The target is a tRNA-binding domain-containing protein from Mycoplasmopsis, or possibly one domain of it. Its site combines strands and loops, with hydrophobic side chains bordered by polar and charged ones.

Target sequence: MIIINNISDFFDNSAIIFVNSKIKKEKTIILNDLVFFIDSLNKINSINILNAKKYLIKNKKFYVDKIENYALIKQIANENNLIFDVPKKFVYAEIKERKTHPKSEKLFVLNLFDGTSIFDIVTNTLETEQGRVIVIALPGSTTFSGNDILEGKVLDINSPGMVVSYRTLGINKDGLIFGTKDDIGKELEF

The starting binder, a 63-residue minibinder: MKFKLDEKLTDEETLVQAEENIVEFVKDLIGDDDFKDFEELIMRFAIYYVLVFLRRRRRRRRR

This is the structural model for those sequences.
């Protein structure tokens, strides 16, 4: 799903669509009230929207949605050969195992299963107990504050994502988002 | 607090005002703990907000 930040509290009738943070911002294309940030292959990183009502942006600060619900944006993009490559963003994953990080007593290494893949994430979050189903921001995601989630290392351990709290999504609530085993591999809808 | 531009200025005056107003707007915003990490996001949006504003106003003033 795409990520939408409704910034109308700061810029009148404005929003940002985050499509895929893995796409490099190499070029900018201004198409009336849309600003597309794209790579050299015309793949879309993000879109500035200076007429949120026209493009059917919801009156909600931060949310996810299907790109199919934004027909006018898709039409404008297709007419200009701009490409949507929409990865999964916020996904439920099961904590198969938790270990202390070999280089820091304050960090954990989580071994996670998202329904398809097994991977590790480094976190300082105590609520990440073995057997819990939590939400992970995968590479290609962007947080409420505009932090891009990309593949990287934390003290020499690969960490292709980040543990998601309610506050990561701009929700005024403490703690992690938990799911059930039936949720594993599904995208969080909010 | 919303970022605003004066509709009555010339394009040259608007560019001068926008440069000062963007810096002050971002400074005030990141002074709030809830938004301290928003600097780059807001700064980039503000630049293109001004460009689109000027483009639209030029079209209105020519008509």
């Amino acid at each position: 799903m795409i990520i939408i930040n409704n910034i109308s509290d700061f810029f009148d009738n404005s929003a940002i669509i985050f499509v895929n943070s893995k796409i490099k911002k190499e070029k900018t294309i201004i198409l009336n009230d849309l600003v597309f940030f794209i790579d050299s292959l015309n793949k879309i990183n993000s879109i500035n929207i200076l007429n949120a009502k026209k493009y059917l942006i919801k009156n909600k600060k931060f949310y996810v949605d299907k790109i199919e619900n934004y027909a006018l944006i898709k039409q404008i993009a297709n007419e200009n050969n701009l490409i949507f490559d929409v990865p999964k963003k916020f996904v439920y994953a099961e904590i198969k195992e938790r270990k202390t990080h070999p280089k820091s007593e304050k960090l954990f290494v989580l071994n996670l299963f998202d329904g398809t893949s097994i991977f590790d994430i480094v976190t300082n979050t105590l609520e990440t107990e073995q057997g819990r189903v939590i939400v992970i921001a995968l590479p290609g995601s962007t947080t409420f504050s505009g932090n891009d989630i990309l593949e990287g290392k934390v003290l020499d351990i690969n960490s292709p994502g980040m543990v998601v709290s309610y506050r990561t999504l701009g929700i005024n609530k403490d703690g992690l988002i938990f799911g059930t085993k039936d949720d594993i591999g599904k995208e969080l809808e909010f | 607090m919303k970022f605003k531009l004066d509709e009555k200025l010339t394009d040259e005056e608007t560019l001068v005002q926008a440069e000062e107003n963007i810096v002050e707007f971002v400074k005030d915003l990141i002074g709030d703990d809830d938004f301290k990490d928003f600097e780059e996001l807001i700064m980039r949006f503000a630049i293109y907000y001004v460009l689109v504003f000027l483009r639209r106003r030029r079209r209105r003033r020519r008509r």

The binder meets the site mainly through its second helix, helped by its first helix and N-terminal loop. All structures and binding outcomes here are computed, and none is measured in the lab. Each mutant is built from and compared with the current lead, initially the starting design. Replacements are always in the binder and come in pairs, so neither can be judged alone.

We begin with Phe45→Thr and Tyr48→Glu. Phe45 nestles among the target's Ile7, Phe11, Ser14, Ile16 and Asn48, while Tyr48 covers target Thr28, Ile30, Val35 and Phe37 and hydrogen-bonds to Thr28. The predicted effect is a large impairment, with no reliable binding arrangement. Removing both rings probably leaves greasy surface uncovered, and glutamate puts a charge beside it.

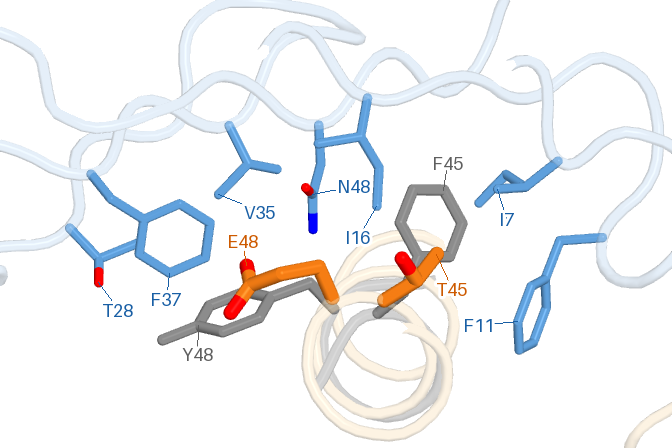
Phe45→Thr and Tyr48→Glu near target Ile7, Phe11, Ile16, Val35 and Phe37, with old side chains gray, new ones orange and target residues blue. Each close-up shows one of several predicted models, with close polar atoms joined by dashes; some don't hold up in repeat predictions, and the text doesn't count them.

Consider Phe38→Gln with Tyr49→Val, both in the second helix. Phe38 rests against target Phe144 and Ser145, and Tyr49 against target Phe11 and Leu50. Versus the current lead, this mutant is predicted to be much the weaker binder, and its position on the target is uncertain. Valine is hydrophobic but may be too short to span tyrosine's partners, and glutamine gives up another aromatic surface.

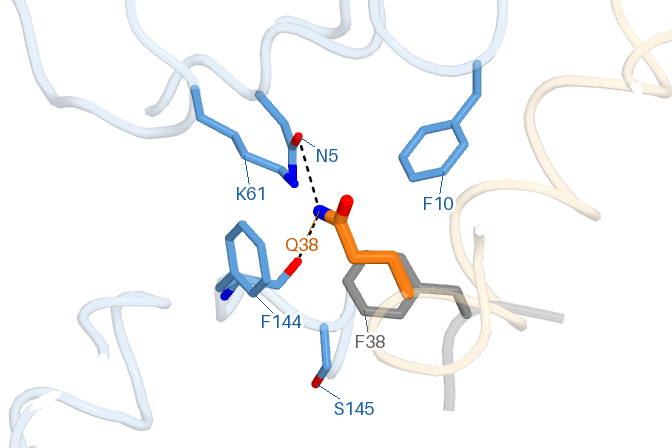
Phe38→Gln with target Phe10, Phe144 and Ser145.

Arg44→His and Arg56→Ser alter the same helix's charge. Arg44 sits near the like charge of target Lys25, whereas Arg56 forms a salt bridge with target Asp33. The pair is worth a look because it severely impairs predicted binding, leaving no dependable complex. Any relief of repulsion might be outweighed by losing the bridge, but these contacts hardly explain so large a loss.

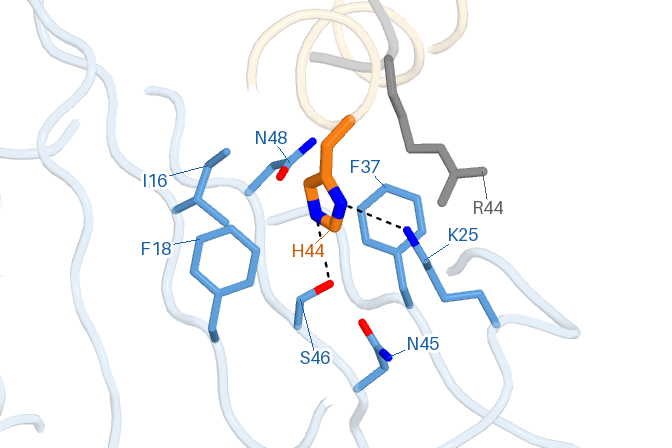
Arg44→His with target Phe18, Lys25 and Phe37.

Now take Lys2→Tyr and Ile42→Lys. Lys2, in the N-terminal loop, lies along target Asp9 and Phe10 and pairs with Asp12; Ile42, in the second helix, touches target Phe11. The mutant behaves in the model as a badly compromised binder that cannot be placed with confidence. Tyrosine cannot keep the salt bridge, and lysine would bring charge into a hydrophobic contact, so either could be responsible.

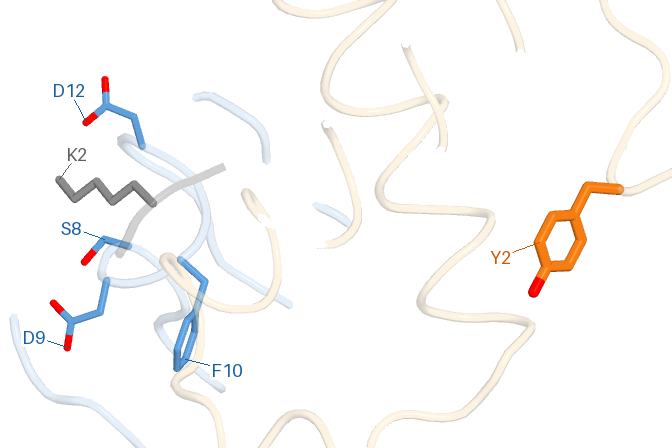
Lys2→Tyr, laid onto the earlier design's pose, with target Asp9, Phe10 and Asp12.

The next mutant combines Leu41→Ala and Arg55→Glu in the second helix. Leu41 leans on target Ile16 and Phe18, and Arg55 only grazes target Ile30. Swapped into the current lead, the pair sharply reduces predicted binding, and no convincing complex emerges. Alanine probably leaves a gap over the strand residues, though the charge reversal may also contribute.

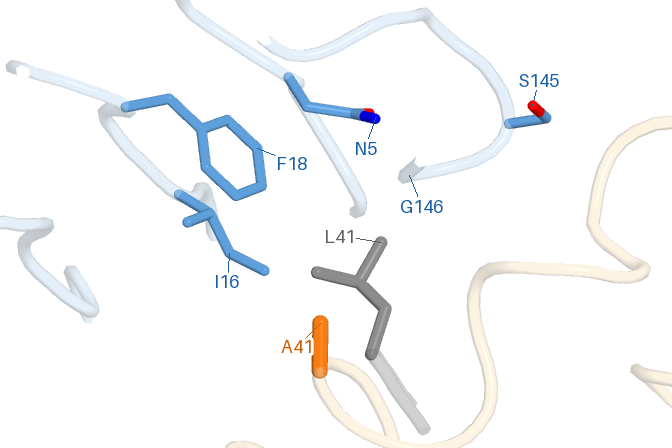
Leu41→Ala with target Ile16, Phe18 and Gly146.

Phe45→Asn and Arg56→Tyr revisit the ring beside target Ile7, Phe11 and Ile16 and the salt bridge to target Asp33. The computed result is a large impairment, without a trustworthy binding mode. Like threonine, asparagine is small and polar, and plausibly a poor filler for this hydrophobic spot. The bridge is necessarily lost too.

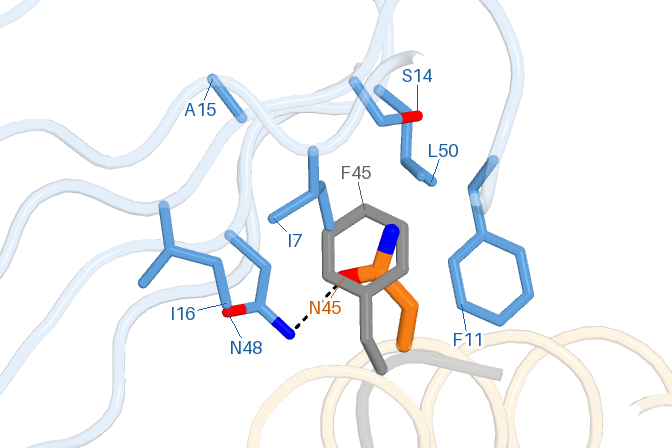
Phe45→Asn with target Ile7, Phe11, Ile16 and Leu50.

In Phe38→Ile with Arg59→His, the first replacement removes the ring beside target Phe144 and Ser145, and the second alters a residue near the C-terminus with no steady target contact. This mutant is predicted to bind far more weakly than the current lead. Ile38 touches target Phe10 and Ser145 but no longer Phe144, and His59 stays unengaged. Losing Phe144 may matter, suggesting that hydrophobicity alone is not enough at position 38.

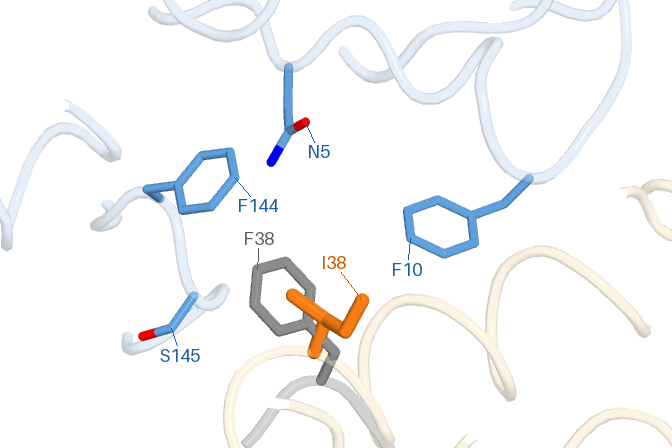
Phe38→Ile with target Phe10, Phe144 and Ser145.

Turn to Phe35→His and Arg61→Ala. Phe35, early in the second helix, contacts target Phe10, while Arg61 has no lasting partner. The pair deserves attention for lowering predicted binding. Neither new residue holds a target contact. Binder Phe38 trades target Phe144 for Phe10 and a backbone hydrogen bond with Ser145, and binder Asp37 meets target Asn147. The more polar histidine apparently gives up Phe10, and the rearrangement seems not to compensate.

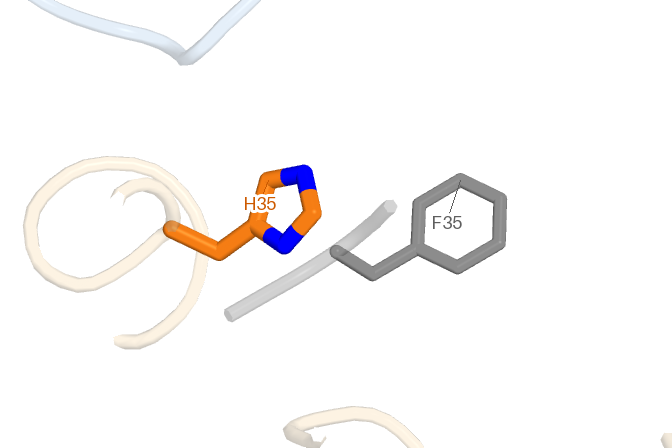
Phe35→His, with the old binder laid onto the new pose and no target residue close enough to be drawn.

Phe38→Gln returns, now with Val23→Thr. Val23, in the first helix, makes no regular target contact, and Phe38 adjoins target Phe144 and Ser145. The mutant is modelled as a compromised binder. Thr23 remains off the interface, while Gln38 touches Phe144 and hydrogen-bonds to its backbone. Binder Leu51 gains target Ile30, but the Tyr48 hydrogen bond and Arg56 salt bridge disappear. The loss is milder than when Gln38 accompanied Val49, which suggests that replacing Tyr49 added to that earlier damage.

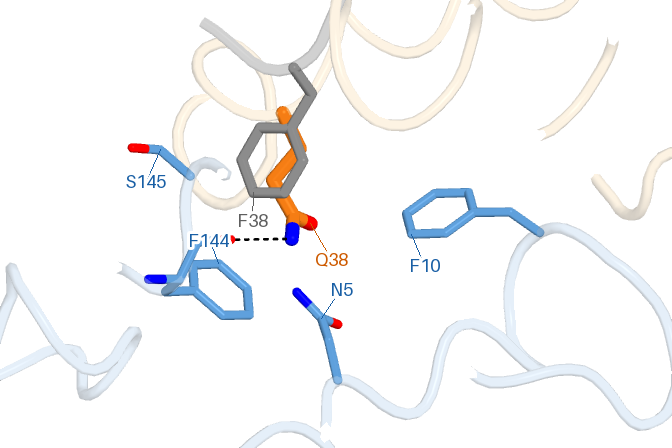
Phe38→Gln with target Asn5, Phe144 and Ser145.

Next come Asp28→Glu and Phe38→Arg. Asp28, in the first helix, has no steady target partner, and Phe38 again starts against target Phe144 and Ser145. Introduced together, they boost predicted binding. Glu28 makes no stable contact, but Arg38 keeps Phe144 and hydrogen-bonds to target Asn5 and the backbone of Asn6, despite the like charge of target Lys61. Binder Asp34 now pairs with that lysine and touches target Phe10, though near the negative Asp9. The Tyr48 hydrogen bond and Arg56 salt bridge are lost here too. Arginine's length may let it cover Phe144 while reaching polar partners that isoleucine and glutamine miss. Both replacements are carried forward in the current lead.

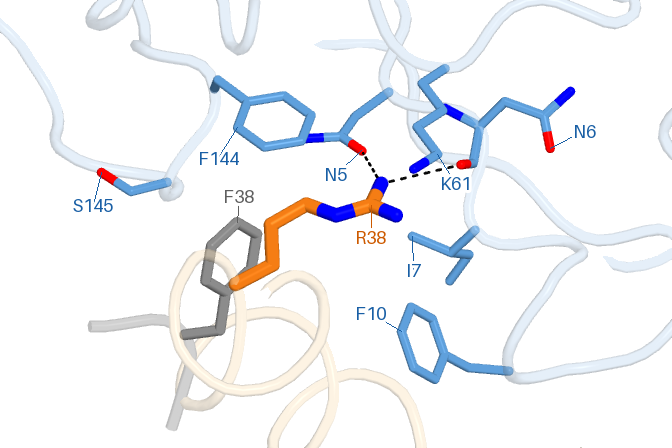
Phe38→Arg with target Asn5, Asn6, Lys61 and Phe144.

Phe35→Glu and Tyr49→Gln remove the ring on target Phe10 and the ring on target Phe11 and Leu50. The prediction is a large impairment, with the binder's placement unresolved. Polar side chains probably cover these hydrophobic partners poorly, consistent with the earlier losses involving both positions.

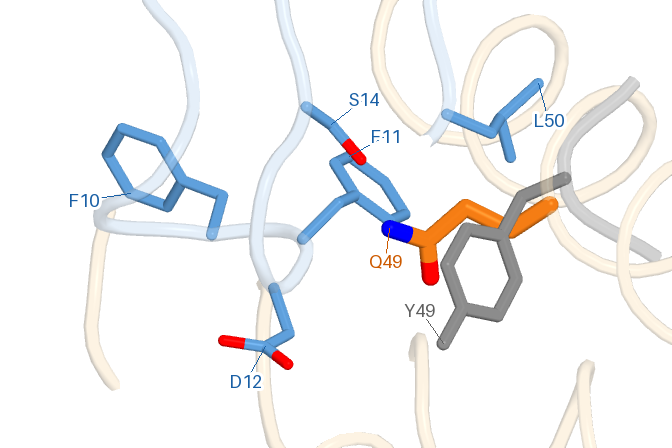
Tyr49→Gln, laid onto the earlier design's pose, with target Phe10, Phe11 and Leu50.

Consider also Tyr49→Pro with Arg55→Gly. Tyr49 spans target Phe11 and Leu50, and Arg55 now lies against target Ile30. Relative to the current lead, this is expected to be a far weaker binder, and no credible complex forms. Beyond removing contacts, proline interrupts helical hydrogen bonding and glycine loosens the backbone, so the second helix itself may suffer.

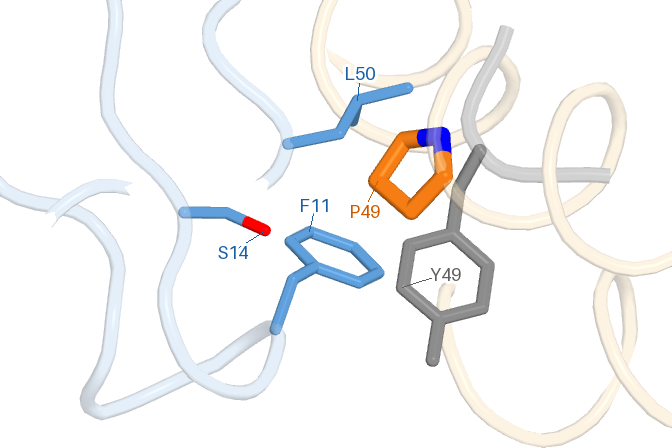
Tyr49→Pro with target Phe11, Ser14 and Leu50.

Another mutant pairs Asp34→His with Phe45→Trp. Asp34 touches target Phe10 and bridges to Lys61, close to Asp9; Phe45 sits among target Ile7, Phe11, Ser14, Ile16, Asn48 and Leu50. The pair is instructive because predicted binding falls steeply, with no well-defined arrangement. Tryptophan may be too bulky where threonine and asparagine seem too small and polar, although losing the salt bridge could also account for the result.

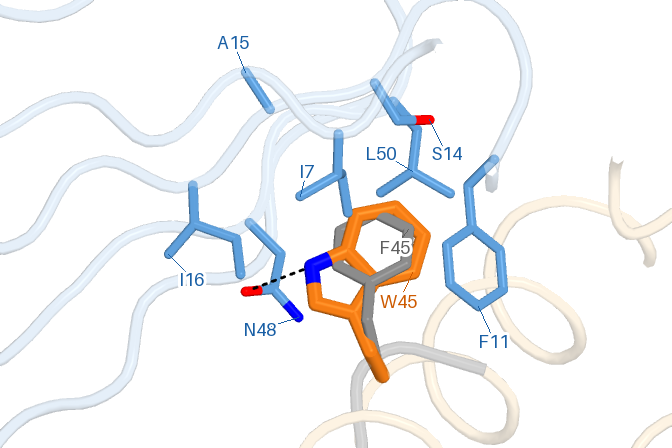
Phe45→Trp with target Ile7, Phe11, Ile16 and Leu50.

Now examine Phe25→Ile and Leu41→Tyr. Phe25 reaches from the first helix to target Phe10 and Phe11, and Leu41 covers target Ile16 and Phe18. The mutant behaves computationally as a poorer binder. Both positions keep their partners, and Tyr41 adds target Gly146 and hydrogen bonds to Asn5 and the Phe144 backbone. Binder Arg38 gains target Ser145, but Asp34 moves away from target Asp9 and Phe10, and Lys2 loses a hydrogen bond to the target's Ser8 backbone. The larger tyrosine may shift the binder, or isoleucine may cover less surface; extra hydrogen bonds do not guarantee a gain.

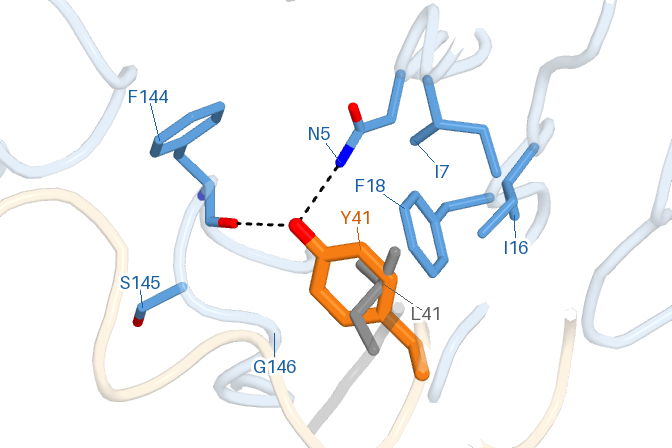
Leu41→Tyr with target Asn5, Ile16, Phe18 and Phe144.

Take Tyr48→Ser with Arg56→Asn. In the current lead, Tyr48 contacts target Val35 and Phe37, and Arg56 merely brushes target Asn32 and Asp33. Swapped in, the pair strengthens predicted binding. Ser48 keeps Val35, gives up Phe37, and touches and hydrogen-bonds to the target's Asn48, while Asn56 only skims target Asn32. A small, neutral hydroxyl side chain may fit here better than a ring or the charged glutamate tried earlier, and Arg56 has no salt bridge left to lose. This mutant becomes the current lead.

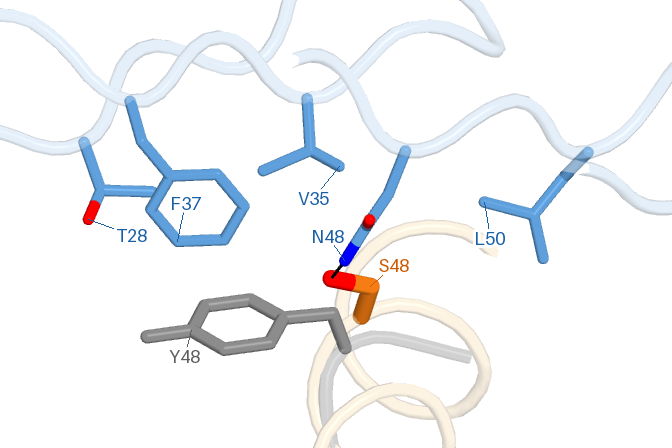
Tyr48→Ser with target Val35, Phe37 and Asn48.

That lead is the best design overall. It carries Asp28→Glu, Phe38→Arg, Tyr48→Ser and Arg56→Asn, has a confidently modelled interface, and is predicted to bind far better than the start.

Final sequence: MKFKLDEKLTDEETLVQAEENIVEFVKELIGDDDFKDREELIMRFAISYVLVFLRNRRRRRRR

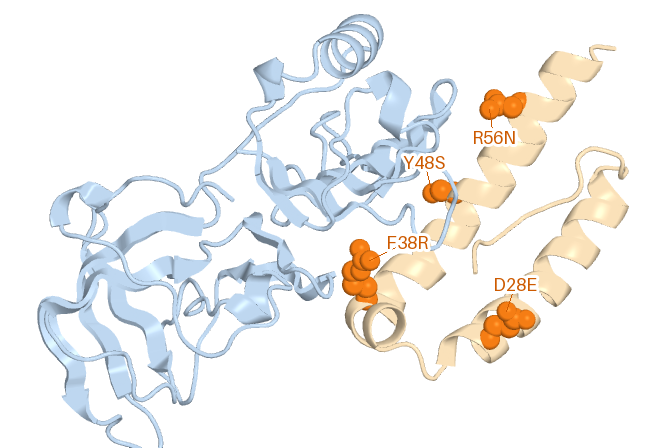
The whole final complex, with the target pale blue, the binder pale orange and side chains that differ from the start as orange spheres.

For this target, the predictions favor a well-fitted hydrophobic core. Binder Phe45 occupies the spot lined by target Ile7, Phe11, Ile16 and Leu50, Tyr49 spans target Phe11 and Leu50, and the medium-sized Leu41 covers target Ile16 and Phe18. Binder Phe3, Phe25, Leu29, Phe35 and Ile42 surround the target's Phe10 and Phe11.

Around that core, the predictions favor polar side chains of suitable reach: a long arginine at 38 for target Asn5, Asn6 and Phe144, and a small serine at 48 for target Asn48. The best design also keeps Lys2 paired with target Asp12, Asp34 with target Lys61, and Arg55 against target Ile30. With the caution that every replacement has a companion, they argue against shrinking or enlarging positions 41 and 45, putting polar or charged residues at 35, 42, 45 or 49 in place of the present ones, and introducing helix breakers into the second helix.